# Antibody side chains on a helical face of a DUF7674 protein

The binder, an antibody Fv, covered a largely helical surface of a DUF7674 domain-containing protein from Actinomycetes. Acidic side chains dotted this surface, alongside exposed nonpolar ones. All structures and binding effects here were computed, and would need experiments to confirm them.

Target sequence: MTTPGVPPTDGTTPQPPAPGAPGGSAPAPAASPDVRFVEELVAELPGFADAYEAHVFNENGVLPHVFFMDVVEETVQAFLGEESDVPDWRRTLDFLEERTGSDTPEVQAVIVTSFLNDLPYPGQPGHDIVRHLPPRMAATFSRIRPKG

Starting heavy and light chains: VH: QVQLVQSGAEVKKPGSSVKVSCKASGGTFSKSPVSWVRQAPGQGLEWMGWIWARFGLTNYAQKFQGRVIITADESSNTAYMELNSLKSEDTAVYYCAKEDGSNRGSRSGRYMLALGIWGQGTMVTVSS VL: DIVLTQTPLSLPVSLGDQASISCRSSQSVVLSSGNTYLHWYLQKPGQSPKLLIYKVSNRLSGVPDRFSGSGSGTDFTLKISRVEAEDLGVYFCSQVGRGQLETFGAGTKLELK

Backbone model:
Amino acid sequence: MTTPGVPPTDGTTPQPPAPGAPGGSAPAPAASPDVRFVEELVAELPGFADAYEAHVFNENGVLPHVFFMDVVEETVQAFLGEESDVPDWRRTLDFLEERTGSDTPEVQAVIVTSFLNDLPYPGQPGHDIVRHLPPRMAATFSRIRPKG
Amino acid sequence: QVQLVQSGAEVKKPGSSVKVSCKASGGTFSKSPVSWVRQAPGQGLEWMGWIWARFGLTNYAQKFQGRVIITADESSNTAYMELNSLKSEDTAVYYCAKEDGSNRGSRSGRYMLALGIWGQGTMVTVSS
Amino acid sequence: DIVLTQTPLSLPVSLGDQASISCRSSQSVVLSSGNTYLHWYLQKPGQSPKLLIYKVSNRLSGVPDRFSGSGSGTDFTLKISRVEAEDLGVYFCSQVGRGQLETFGAGTKLELK
């Protein structure tokens, strides 16, 4: 797993493109699985669209591990009831739960290292969200942060 | 409250290099970029570049590309700006600055990209 | 390469005056979303710059409401409804573009007549 910021590339990795066009046009090269995962999240939870647009502008592309700083922050803010225009935190957890434990290593890396491990620590605002993790995420969280 | 404390003033000869440090205290160093901005005497502000230490990301103003190197040590919460091949026109106060995280509790503040926290500045004088 | 042109470069005032400072960009800095990363800073003599207004019109916490920002497209304005002694100094606008590349205007010195 590379550190966030720039995906590892040797000049043979395709740029993250849109999925193939409807109506039979030649398909664009596929985005990496973690980039597609981010795009799926935003499509299912349009409340992330503003964060996504800012991220793409700020980073000149999609960097999944960096984008998940915003995902964590907005999820915790929703849990605390501090923001009304952020995505529903329960729906965000459900989306991530459905993909936790999948056989896609790039997606697992984002969920484990850039979401679960970045949840608030004991004594920080919003730490109680860890008590609401669905089963697969809860098991994974307990393994990576046994002290909570 | 995040505070940024910079290294002391420097006097340098043309052709040499300078490395200015910027230590963050009282907050989270790596959660946003550290930017470097300079100001020649009696002149305006000139953005040089930034580093986002957590992710190992940098970006530089085109004018300084190839002469400026911005680095960070996340374990000591310190960013560095090194400017090489110094000329007399590089005489300036060099500032580090960061986004003010205190307004991130709302969406308008979360994506502000504005420099709310500034170091005290480091005077670098380049003279023969 | 976005250039910000501030006018005037020097603005002499009496205390209590209304002041208006212009920042014009060489191209639109408004994103398709409507987001605009245009900011205003004040630098008092011997001090570091201080952020006043971010994203065109949002006052930073603790900034008095006599400061207001407005504008769209290429034309932006900072207004001070009633100048106080603590407001004197140099005002800079800035914009942040793709990749978080930033540029600053040349500054406007607000000074007593």

Residues are numbered sequentially along each chain, without an antibody numbering scheme. Each step was compared with the parent, the best design up to that point.

## Phenylalanine in place of heavy Leu57

Heavy Leu57, in CDR-H2, only grazed target Leu63. With phenylalanine there, the design came out far behind in the prediction and was dropped. No reliable pose emerged. The rigid ring may have been too bulky, though the slight original contact did not explain so large a loss.

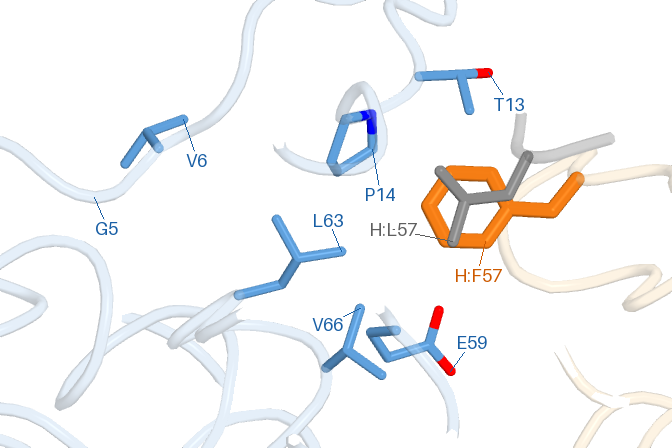
Phenylalanine in place of heavy Leu57 near target Glu59, Leu63 and Val66, with the old side chain gray, the new one orange and target residues blue. Here and below, any dashes link polar atoms that lie close in one sampled model; some don't hold up in repeat predictions, and the text doesn't count them.

## Tyrosine in place of light Arg98

Light Arg98, in CDR-L3, lay against target Phe57. The calculation disfavored tyrosine, and arginine stayed. The variant's placement was uncertain, but a flexible, positive side chain plausibly suited the aromatic ring and the acidic surface better.

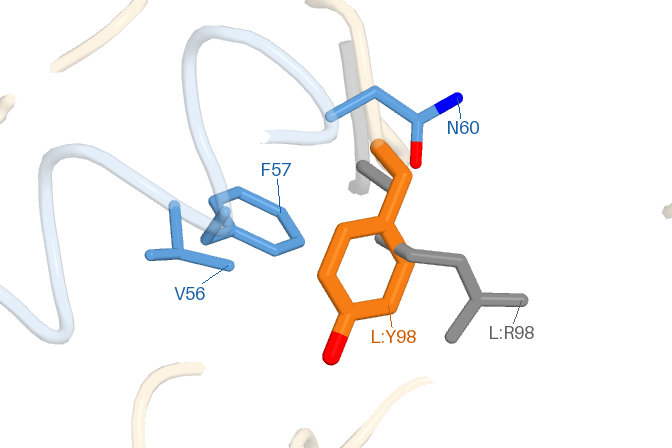
Tyrosine in place of light Arg98, with target Val56, Phe57 and Asn60.

## Glycine in place of heavy Phe55

Heavy Phe55, in CDR-H2, rested on target His65, Val66 and Met69. Glycine ranked far worse and was discarded. It gave no dependable pose, probably because removing the ring uncovered this mostly nonpolar patch and loosened the loop.

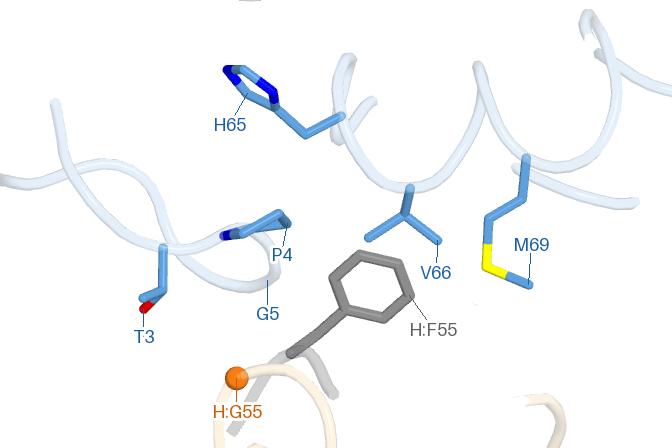
Glycine in place of heavy Phe55, overlaid on the parent's pose beside target His65, Val66 and Met69.

## Aspartate in place of light Ser33

Light Ser33, in CDR-L1, hydrogen-bonded to target Glu53 through both backbone and side chain. Aspartate was expected to hurt badly, so serine remained. The complex could not be modelled with confidence. Exchanging a hydrogen-bond donor for a negative charge beside a glutamate likely caused repulsion.

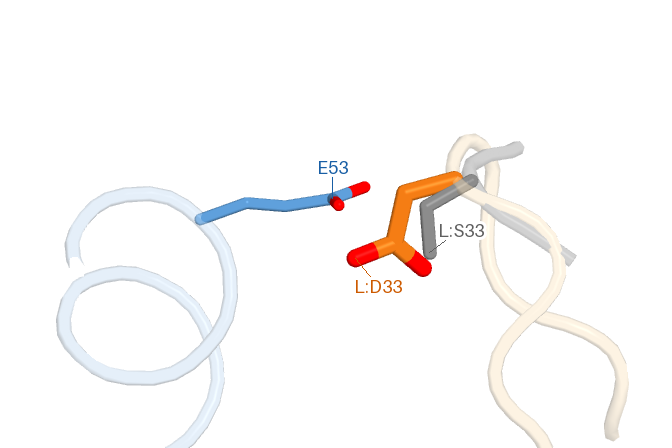
Aspartate in place of light Ser33, overlaid on the parent's pose beside target Glu53.

## Leucine in place of heavy Phe55, alanine in place of light Gly99

Heavy Phe55 covered the patch around target Val66, while light Gly99, in CDR-L3, made backbone-to-backbone hydrogen bonds with target Phe57 and Asn58. The pair came out far behind in the prediction, and neither replacement was kept. No trustworthy pose resulted. Leucine may have covered less surface, or alanine may have crowded the backbone pairing; the effects could not be separated.

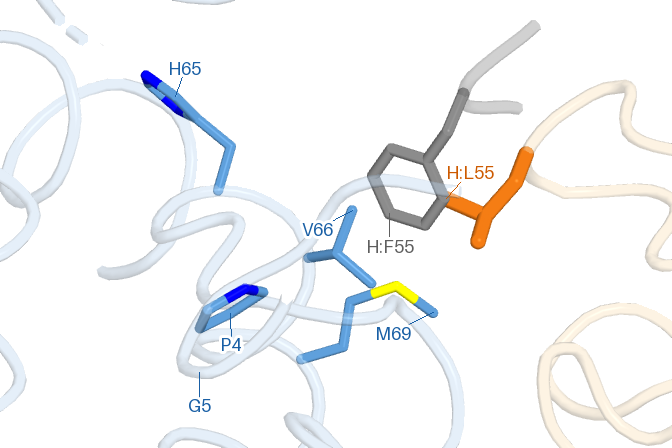
Leucine in place of heavy Phe55, with target His65, Val66 and Met69.

## Leucine in place of light Gly99

Light Gly99, paired with the target backbone at Phe57 and Asn58, was now replaced alone. The design ranked worse, leaving the parent unchanged. Its pose was unresolved, but such a close backbone approach probably depended on glycine's small size or flexibility.

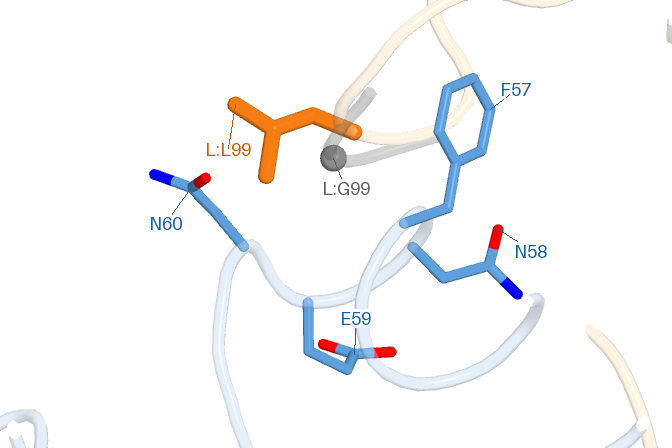
Leucine in place of light Gly99, with target Phe57, Asn58, Glu59 and Asn60.

## Lysine in place of light Ser32, leucine in place of light Gly97

Light Ser32 had only marginal contact with target Glu53, as did light Gly97 with target Phe57. The calculation strongly favored the pair, and this design became the parent.

Light Lys32 formed a backbone hydrogen bond to target Glu53, while light Leu97 still hardly reached the target. Heavy Lys31 gained a salt bridge to target Glu73, heavy Tyr111 packed against target Glu74, and light Leu31 against target Glu53. Lysine may have complemented the acidic surface and leucine may have steadied CDR-L3, but this step could not apportion the credit.

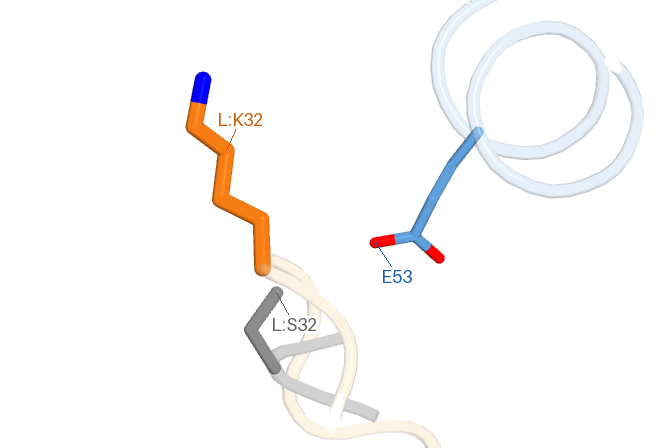
Lysine in place of light Ser32, with target Glu53.

## Arginine in place of light Gln100

In the parent, light Gln100 lay against target Asn58 and shared a backbone hydrogen bond with it. Arginine came out ahead in the prediction and was carried forward.

It preserved both contacts and added packing and a salt bridge with target Glu59, the likely source of the gain. Nearby, light Tyr37 gained a hydrogen bond to target Asn58 and light Lys32 settled against target Glu53. Some contacts disappeared, including the heavy Lys31 salt bridge and the side-chain hydrogen bond of light Ser33.

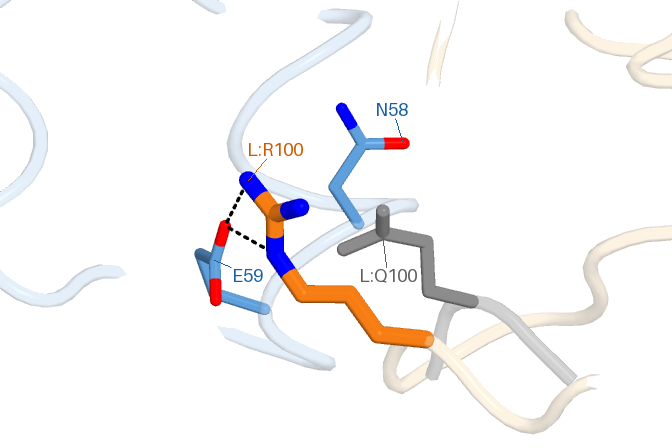
Arginine in place of light Gln100, with target Asn58 and Glu59.

## Glycine in place of light Leu97, glutamine in place of light Arg100

Light Leu97 skimmed target Phe57, and light Arg100 held the salt bridge to target Glu59. Restoring both starting residues ranked far worse, so the parent stood.

Glutamine offered target Glu59 only a hydrogen bond, and light Val29 and Lys32 lost their packing on target Phe57 and Glu53, respectively. The loss seemed larger than arginine's earlier gain, suggesting that leucine also contributed, perhaps by supporting the loops.

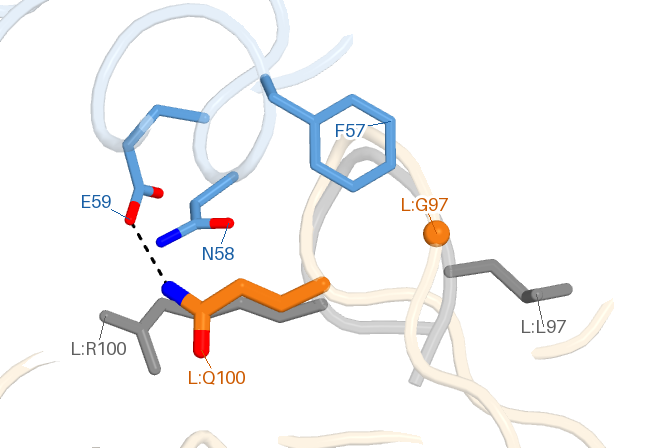
Glycine in place of light Leu97 and glutamine in place of light Arg100, with target Phe57, Asn58 and Glu59.

## Phenylalanine in place of light Tyr37

Light Tyr37, in CDR-L1, touched target Phe57 and Asn58 and hydrogen-bonded to the latter. Phenylalanine ranked about level with the parent, which was retained.

The ring still met target Phe57 but lost Asn58, so the hydroxyl appeared dispensable. Farther away, heavy Arg107 traded its salt bridge with target Glu74 for one with Asp85.

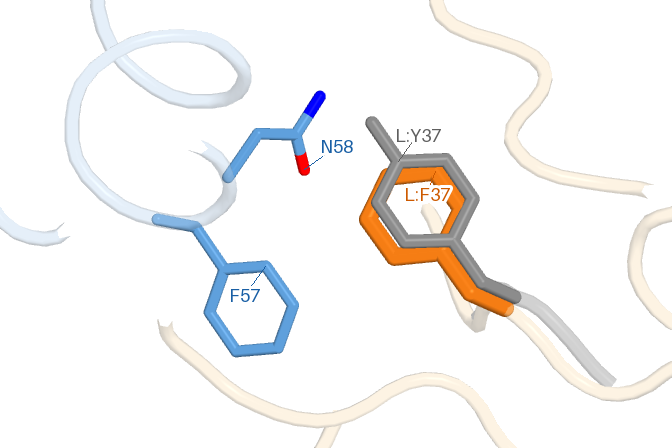
Phenylalanine in place of light Tyr37 beside target Phe57 and Asn58, with the parent overlaid on the new pose.

## Isoleucine in place of heavy Trp52, serine in place of heavy Leu113

Heavy Trp52, in CDR-H2, covered target Val66 and Met69; heavy Leu113, in CDR-H3, leaned on target Asn58. Together the replacements were strongly disfavored by the calculation and were set aside.

Isoleucine scarcely reached target Met69, and serine made no stable contact. The binder shifted, and heavy Arg107 lost bonds to target Gly47, Glu74 and Asp85. Reduced nonpolar bulk at either site could have been responsible.

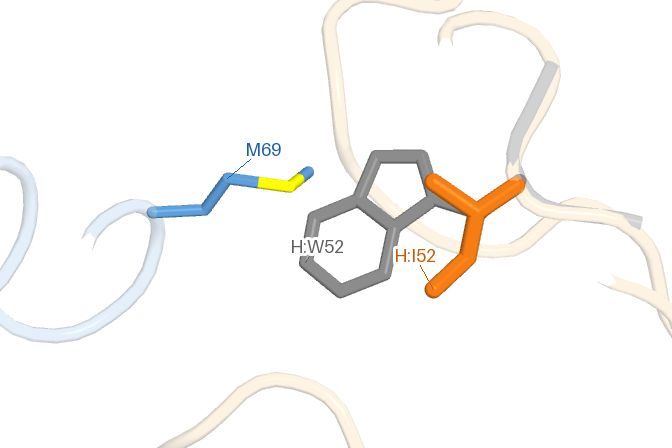
Isoleucine in place of heavy Trp52 beside target Met69, with the parent overlaid on the new pose.

## Tyrosine in place of heavy Arg54

Heavy Arg54, in CDR-H2, formed a salt bridge with target Asp118. Tyrosine was expected to hurt greatly and was not adopted. It only brushed the aspartate, and the binder moved, suggesting that the charge pair had anchored this edge of the interface.

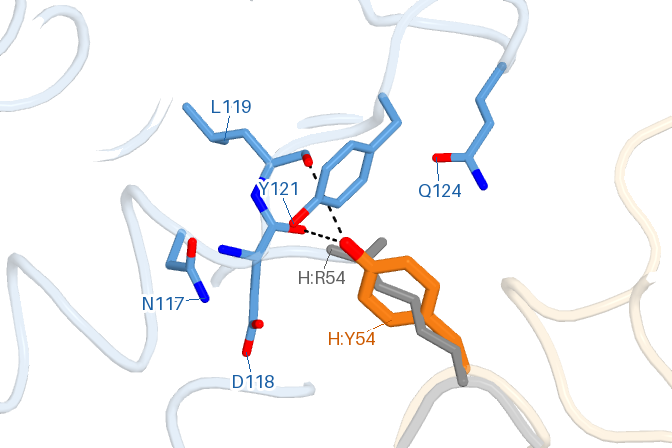
Tyrosine in place of heavy Arg54 near target Asn117, Asp118 and Tyr121, with the parent overlaid on the new pose.

## Alanine in place of heavy Leu113

Heavy Leu113, which packed against target Asn58, was replaced on its own. Alanine fell far behind in the prediction, and leucine stayed.

The short side chain had no lasting target contact, and the pose changed. Heavy Tyr111 now met target Asn58, but heavy Phe55 lost target His65 and heavy Arg110 lost its salt bridge to target Glu74. Leucine's bulk probably kept CDR-H3 seated, which would also fit the earlier serine result.

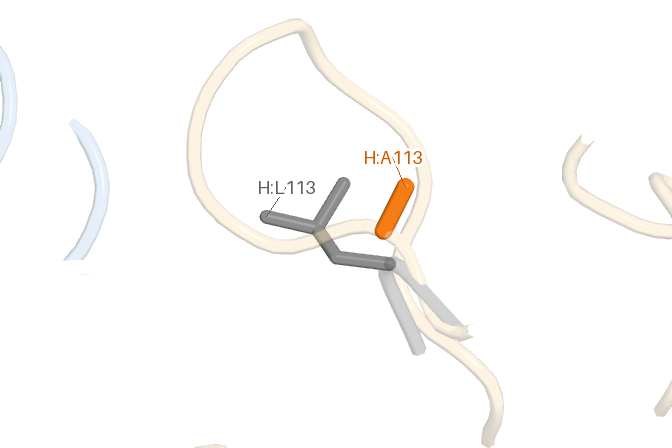
Alanine in place of heavy Leu113, with the parent overlaid on the new pose and no target residue near enough to draw.

## Leucine in place of light Ser33, phenylalanine in place of light Tyr37

Light Ser33 made a backbone hydrogen bond to target Glu53, and light Tyr37 contacted target Phe57 and Asn58. The combination ranked worse and was not kept.

Leucine retained the backbone bond and added packing on target Ala49, Asp50 and Glu53, while phenylalanine touched only Phe57. Light Lys32 lost its packing on target Glu53, and heavy Arg110 its hydrogen bond to target Gln77. Since phenylalanine alone had been neutral, leucine was the likelier cause, perhaps because it pressed a greasy side chain against carboxylates.

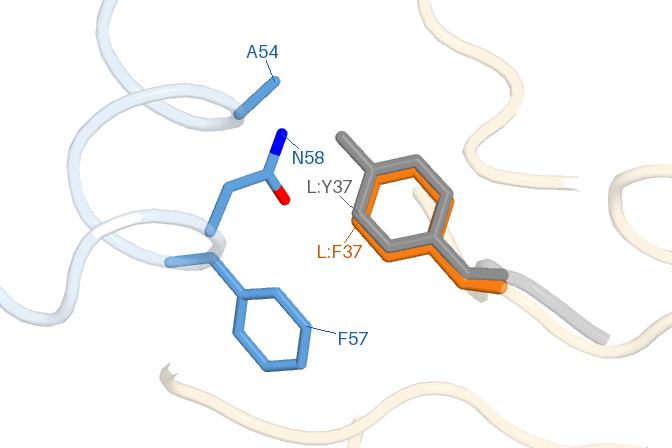
Phenylalanine in place of light Tyr37 beside target Ala54, Phe57 and Asn58, with the parent overlaid on the new pose.

## The resulting design

The best design carried light Lys32, Leu97 and Arg100, with the heavy chain unchanged. It came out far ahead of the start in the prediction, and its interface was modelled with confidence.

Final heavy and light chains: VH: QVQLVQSGAEVKKPGSSVKVSCKASGGTFSKSPVSWVRQAPGQGLEWMGWIWARFGLTNYAQKFQGRVIITADESSNTAYMELNSLKSEDTAVYYCAKEDGSNRGSRSGRYMLALGIWGQGTMVTVSS VL: DIVLTQTPLSLPVSLGDQASISCRSSQSVVLKSGNTYLHWYLQKPGQSPKLLIYKVSNRLSGVPDRFSGSGSGTDFTLKISRVEAEDLGVYFCSQVLRGRLETFGAGTKLELK

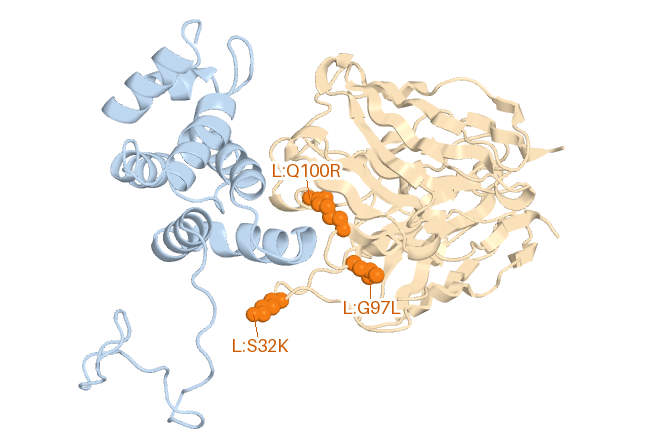
The final complex, with the target pale blue, the binder pale orange and the side chains that differ from the start as orange spheres.

## What the predictions favored

The predictions favored positive charge facing the target's acids: heavy Arg54 at target Asp118, and light Arg100 at target Glu59. Heavy Arg107, Arg110 and Tyr111 also bonded to target Glu74, though they were never varied. Light Lys32 and Leu97 were favored as a pair.

They also favored large aromatics over target Val66 and Met69, with firmer evidence for heavy Phe55 than for Trp52, and the bulk of heavy Leu113 against target Asn58. Around target Phe57, the preferred light-chain residues were glycine at 99 for backbone pairing, arginine at 98, and either tyrosine or phenylalanine at 37. Small, polar serine suited light position 33.

The changes to avoid, by these calculations, were shrinking the nonpolar anchors, removing the arginines at heavy 54 or light 98 and 100, enlarging heavy Leu57 or light Gly99, and placing an acidic or probably a bulky nonpolar side chain at light 33, beside target Glu53.